Researcher: A lone isoleucine stands among the glycines at the tail of our target, a bacterial MoaD/ThiS family protein. The binder is a helical miniprotein of 82 residues.

The target reads: MEVNLTIHGPIAGQVLRLNTSVQLQEQSTLAQLLKAARPQIGTDLSALLRKGSEHPVILLCGEYLELPTALDHPLKEGDEIVILQGIGGG

The starting design reads: QLSPATDKFFKRLQKYFKKFMKRYKKYYKIIKEEGAGEETRRAFDEYFENDFEFFQIALKHYQKFLKKKRKKKKKKKKKKKQ

The two are predicted to dock like this:
Amino acid sequence: MEVNLTIHGPIAGQVLRLNTSVQLQEQSTLAQLLKAARPQIGTDLSALLRKGSEHPVILLCGEYLELPTALDHPLKEGDEIVILQGIGGG
Amino acid sequence: QLSPATDKFFKRLQKYFKKFMKRYKKYYKIIKEEGAGEETRRAFDEYFENDFEFFQIALKHYQKFLKKKRKKKKKKKKKKKQ
């Protein structure tokens, strides 16, 4: 299945501006998406989010998801995942 | 409501955006009237550019959330007629 990933802002020690499509196995979770996107992100962001080291905004098709439970959220074909961090803390 | 957490997030985002615009206006007033060093100017430009784009992206997806709410409302009305 294919999903869309957008990452914007200062995350994991760098300012990210990622917008890409990611191929996943059926029934993949948000955590599995972030592991699959490691080459584009430069780190295992799912591990950082699970530890509570980073607290970006997570949107799934416009719906706000809370961490860390968002990481176990199942994905489906055509889902739009958006991860945002403001410099001002928003 | 499908997602009370989504409503709370966008209300919080509106409050932050008002504070952001206040800071933006102060920054431009200082730069216009007093000037600032190049490194200070770059840091503020990066901050305002990043957070303005953050708001644009979040608002785009808020519109998708609202569209989803209207669609759910329409399905609920159809069930009541049956």

Modeller: Every structure here is computed, and each rise or fall in binding is a prediction that no measurement has confirmed. That isoleucine is the target's Ile87. The binder's second helix runs past it and across the target's strands, while the first helix meets the target around Tyr64 and Gly88.

Researcher: What happens with F54I/F65M, both in the second helix?

Modeller: Predicted affinity is much lower. The binder's Phe54 spans the target's Val57, Leu84, Gln85 and Gly90; isoleucine keeps Leu84 but otherwise shifts to His8 and Ile87. Binder Met65 adds target Glu63 to the existing Gly62 contact, while binder Tyr47 loses the tail. A branched side chain may fit poorly at 54, though neither mutation is tested alone.

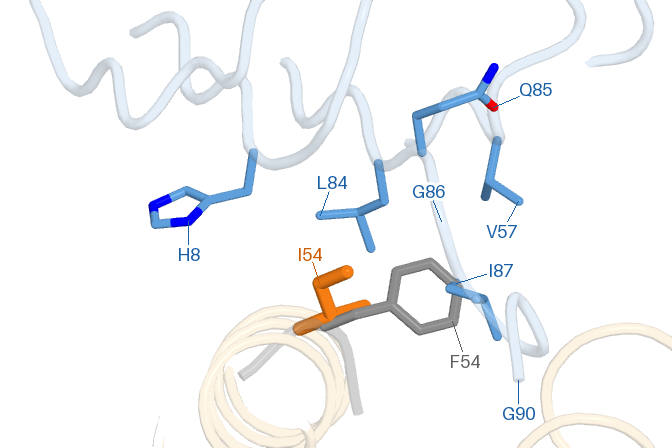
F54I beside the target's His8, Val57, Leu84 and Ile87, with the old side chain gray, the new one orange and target residues blue. Here and below, any dashes link polar atoms that lie close in one sampled model; only those that persist from model to model count as bonds in the text.

Researcher: And Y47R, earlier in that helix?

Modeller: Predicted binding is reduced relative to the starting design, which remains the running best. Arginine touches the same target residues as tyrosine, Ile87 and Gly88. An aromatic ring probably covers this uncharged stretch better than a flexible, charged chain.

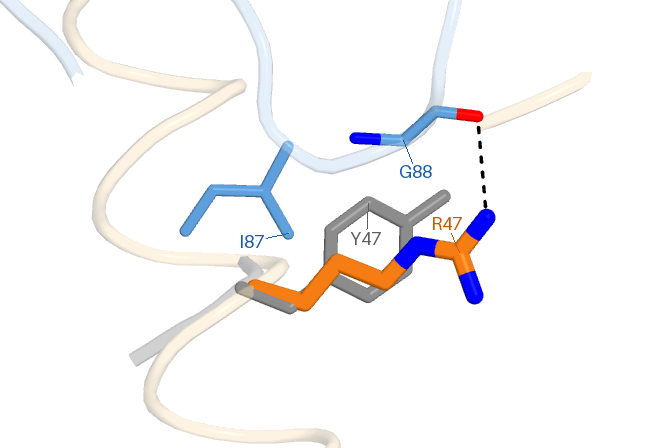
Y47R with the target's Ile87 and Gly88.

Researcher: How does R12L/E46R fare, with a mutation in each helix?

Modeller: The modelled interface deteriorates sharply, and the binder cannot be placed reliably. Its Arg12 has no lasting target contact to lose, and its Glu46 only grazes the target's Ile87, so the contacts do not explain this.

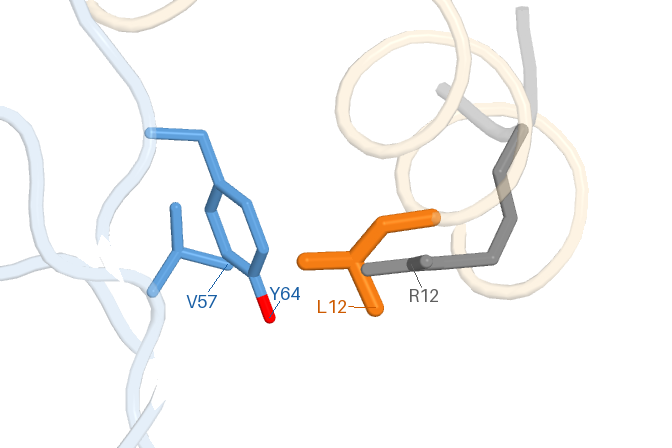
R12L with the target's Val57 and Tyr64.

Researcher: What about N50Q, in the second helix?

Modeller: Predicted affinity is far lower. The binder's Asn50 hydrogen-bonds through its backbone to the target's His8, bonds to the backbone of Gln85 and rests against Ile87. Glutamine retains only the Ile87 contact. Its extra methylene may push the amide out of register.

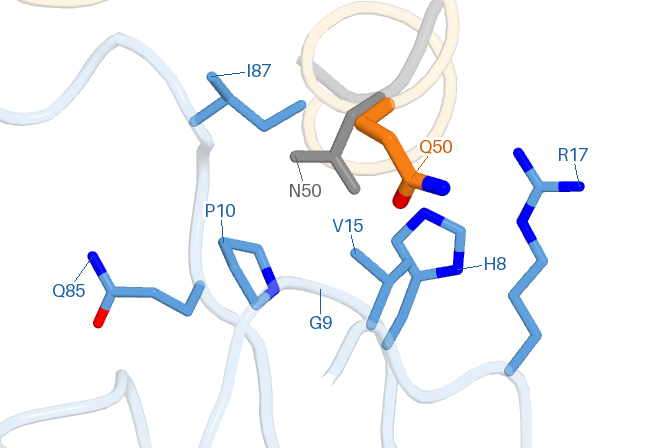
N50Q among the target's His8, Arg17, Gln85 and Ile87.

Researcher: What does Y16P/F54M do?

Modeller: It greatly reduces predicted binding, leaving no dependable arrangement of the complex. In the running best, binder Tyr16 lies against target Gly88 and binder Phe54 covers the patch around target Leu84. Proline lacks the backbone NH that a helix needs, so disruption of the first helix is plausible, but this pair cannot assign blame.

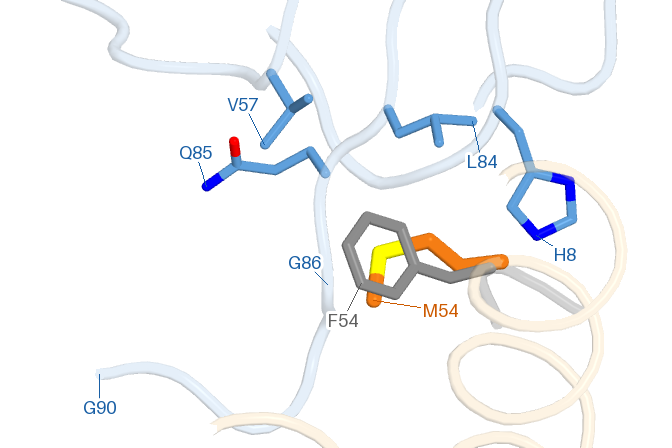
F54M with the target's Val57, Leu84, Gln85 and Gly86.

Researcher: Suppose the mutation is N50W.

Modeller: The modelled interface deteriorates badly. Tryptophan spreads over the target's His8, Gly9, Val15, Leu16, Arg17 and Ile87, but asparagine's hydrogen bonds disappear. Binder Phe54 also leaves target Val57. The bulky ring may displace the helix, and its broader contact does not appear to compensate.

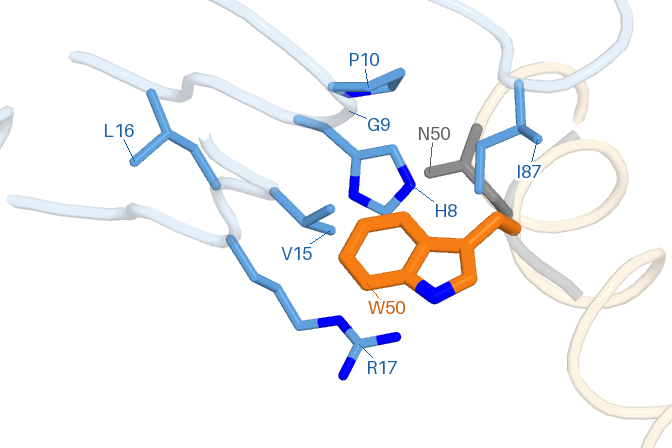
N50W with the target's His8, Gly9, Val15, Leu16, Arg17 and Ile87.

Researcher: And the same side chain in the first helix, Y16W?

Modeller: Predicted binding is essentially unchanged. The ring's contact moves from the target's Gly88 to Gly90, and binder Asn50 gains a hydrogen bond to target Arg17. The glycine tail seems to accommodate either aromatic. The starting design stays the running best.

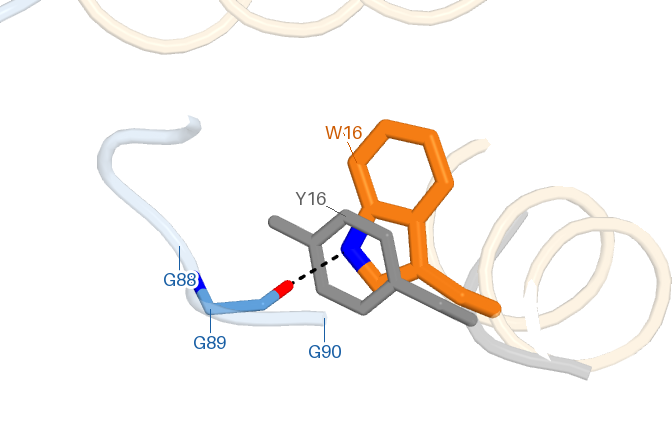
Y16W beside the target's Gly88, Gly89 and Gly90.

Researcher: What comes of changing two neighbours, N50T/D51W?

Modeller: Predicted affinity stays about level, so neither is kept. Binder Thr50 preserves the backbone bond to target His8 and bonds to Arg17. Binder Asp51 hydrogen-bonds to the backbone of target Ile87 and Gly88; tryptophan gives that up and leans on Gln85 and Ile87. The binder's Arg12 and Tyr16 now reach Ile87 as its Tyr47 lets go. These exchanges may roughly cancel.

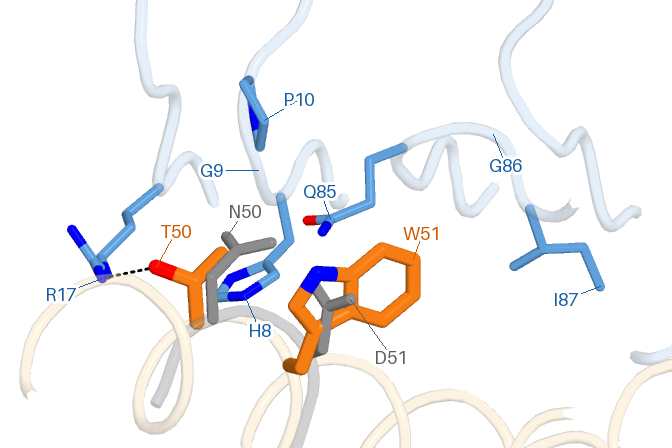
N50T/D51W with the target's His8, Arg17, Gln85 and Ile87.

Researcher: How about T6R/D51E, which involves both helices?

Modeller: Predicted binding is reduced. Binder Thr6 bonds to the backbone of target Tyr64, whereas arginine finds no stable partner. Binder Glu51 keeps the backbone bond to target Ile87 but loses that to Gly88. A salt bridge appears between binder Lys8 and target Glu66, apparently without making up the difference.

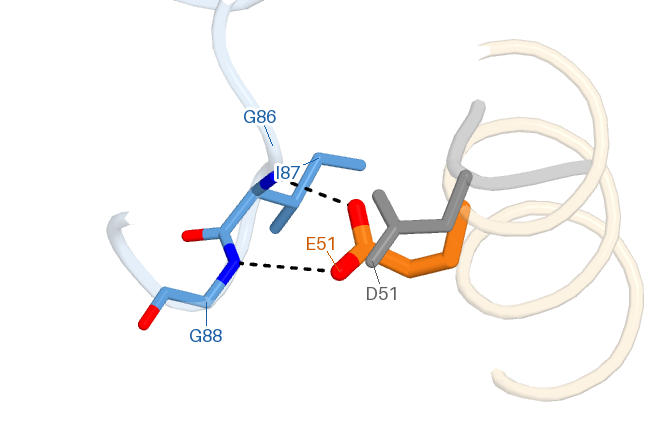
D51E with the target's Gly86, Ile87 and Gly88.

Researcher: And D51E by itself?

Modeller: Predicted affinity is much lower than for the running best, a bigger drop than with the pair. Glutamate keeps aspartate's contacts, but binder Tyr47 loses target Gly88, binder Asn50 loses its bond to target Gln85, and binder Phe54 loses target Val57. Holding the same tail bonds with a longer chain may force the surroundings to shift.

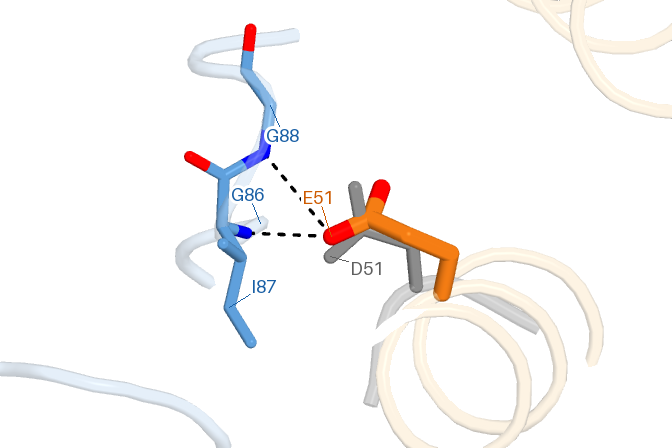
D51E as a single mutation, beside the target's Gly86, Ile87 and Gly88.

Researcher: What about I57V, midway along the second helix?

Modeller: Predicted binding is severely reduced, and the placement of the binder becomes uncertain. Its Ile57 sits against the target's His8 and Leu84. Valine is a carbon shorter and might leave a gap, though that hardly explains so large an effect.

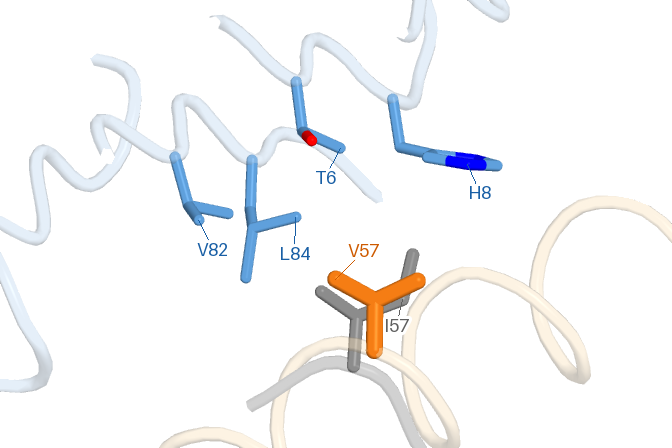
I57V with the target's Thr6, His8, Val82 and Leu84.

Researcher: Further along that helix, what does F65L do?

Modeller: The modelled interface improves, and this candidate becomes the running best. Binder Phe65 touches only target Gly62, while leucine also reaches Glu63. That glutamate gains a hydrogen bond from binder Thr6 and a salt bridge with binder Lys69. A non-aromatic side chain may let this target loop settle closer. Met65 shows similar gains in F54I/F65M, which points suspicion there toward Ile54.

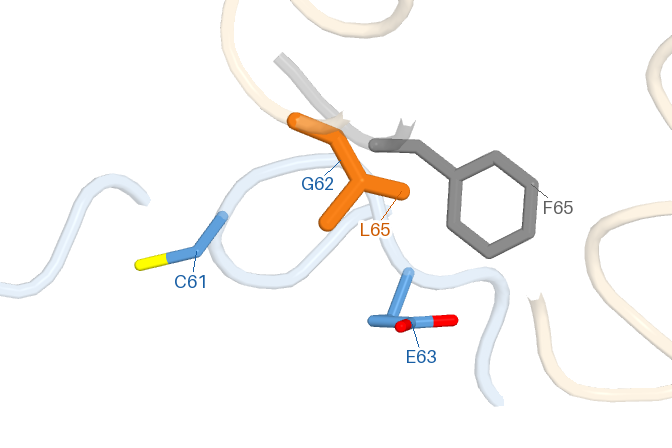
F65L beside the target's Cys61, Gly62 and Glu63.

Researcher: With Leu65 carried forward, how does I57E compare?

Modeller: Predicted affinity is lower. Glutamate still touches the target's Leu84 but loses His8. A charge probably sits uneasily against that leucine, and with the valine result, this suggests the position needs both reach and nonpolar character.

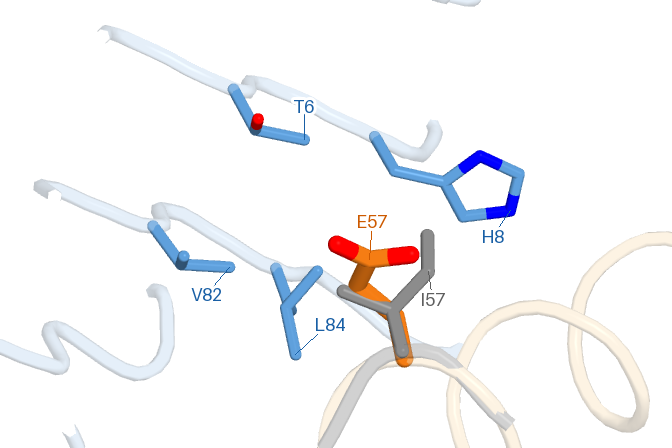
I57E with the target's Thr6, His8, Val82 and Leu84.

Researcher: What is the result of F54M/K68R, both in the second helix?

Modeller: Predicted binding is improved, and both mutations join Leu65 in the running best. Binder Met54 keeps phenylalanine's contacts with target Leu84, Gln85 and Gly86, giving up Val57. Binder Lys68 only brushes target Cys61, whereas arginine lies against it and hydrogen-bonds to its backbone. The guanidinium may anchor this end of the helix, but the credit cannot be divided. Methionine is at least tolerated here, making proline the likelier problem in Y16P/F54M.

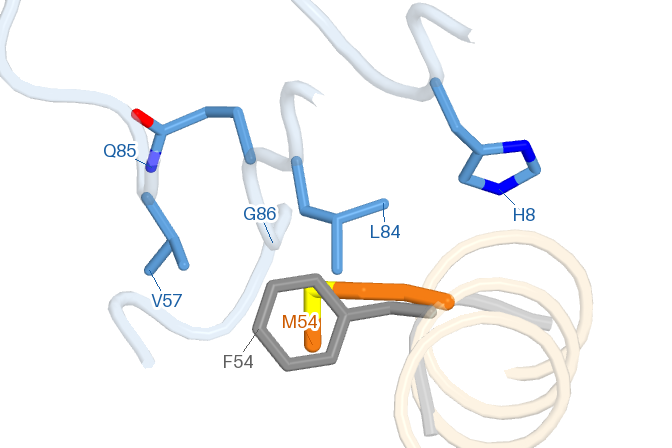
F54M with the target's His8, Val57, Leu84, Gln85 and Gly86.

Researcher: On that background, what about D51L/H61Q?

Modeller: Predicted affinity hardly moves, so the running best stands. Binder Leu51 loses aspartate's bonds to the tail and only skims target Gln85, while the binder's Phe9, Leu13 and Tyr16 gather around target Ile87. Binder His61 rests on target Glu80 and Val82; glutamine keeps Val82, adds Leu59, and hydrogen-bonds to Glu80 and the Gly62 backbone. These gains may offset the looser hold at 51.

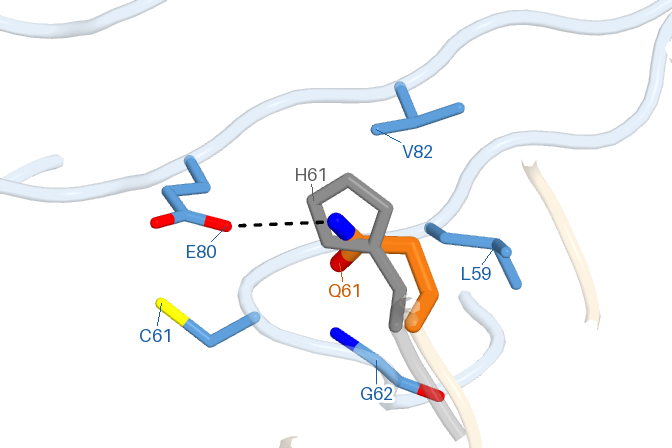
H61Q among the target's Leu59, Gly62, Glu80 and Val82.

Researcher: And A58E/R68W, also in the second helix?

Modeller: The modelled interface deteriorates drastically, with no trustworthy binding geometry. Binder Ala58 lightly touches target Leu84, so glutamate could bring bulk and charge to a nonpolar patch. Tryptophan replaces the arginine that bonds to target Cys61. Either mutation could be responsible.

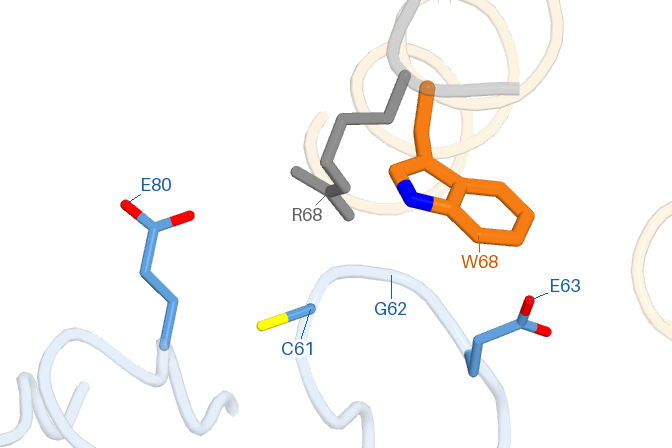
R68W, with the variant laid onto the earlier design's pose, beside the target's Cys61, Gly62, Glu63 and Glu80.

Researcher: Which design is best overall?

Modeller: The one carrying F54M/F65L/K68R. Its predicted affinity is much higher than the starting design's, and its interface is modelled with confidence.

Its sequence is: QLSPATDKFFKRLQKYFKKFMKRYKKYYKIIKEEGAGEETRRAFDEYFENDFEMFQIALKHYQKLLKRKRKKKKKKKKKKKQ

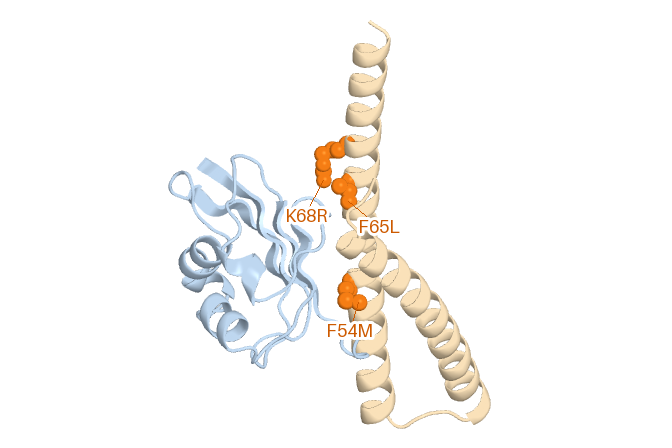
The final complex, with the target pale blue, the binder pale orange and the side chains that differ from the start as orange spheres.

Researcher: So what does this target want from a binder?

Modeller: At the target's tail, the predictions favor an aromatic at binder position 47, tyrosine or tryptophan at 16, and short polar side chains at 50 and 51. Asn50 bonds to the target's His8, Arg17 and Gln85, and Asp51 to the backbone of Ile87 and Gly88. Other residues at 50 and 51 break even only in paired mutations, where the first helix takes up contact with Ile87.

Over the target's strands, they favor nonpolar side chains: the binder's Met54 and Ile57 against Leu84, with its Phe9, never varied, against Val57, Leu59 and Tyr64. Salt bridges from binder Glu53 to target Arg17 and binder Lys64 to target Glu80 flank this core. At the target's Cys61 to Glu63 loop, they favor leucine at binder position 65 and, together with Met54, arginine at 68, supported by the binder's Thr6 and Lys69.

They argue against glutamine or tryptophan at 50, glutamate at 51, arginine at 47, and a shorter or charged side chain at 57. Proline at 16, isoleucine at 54, glutamate at 58, tryptophan at 68 and R12L/E46R also look risky, though that evidence comes only from pairs.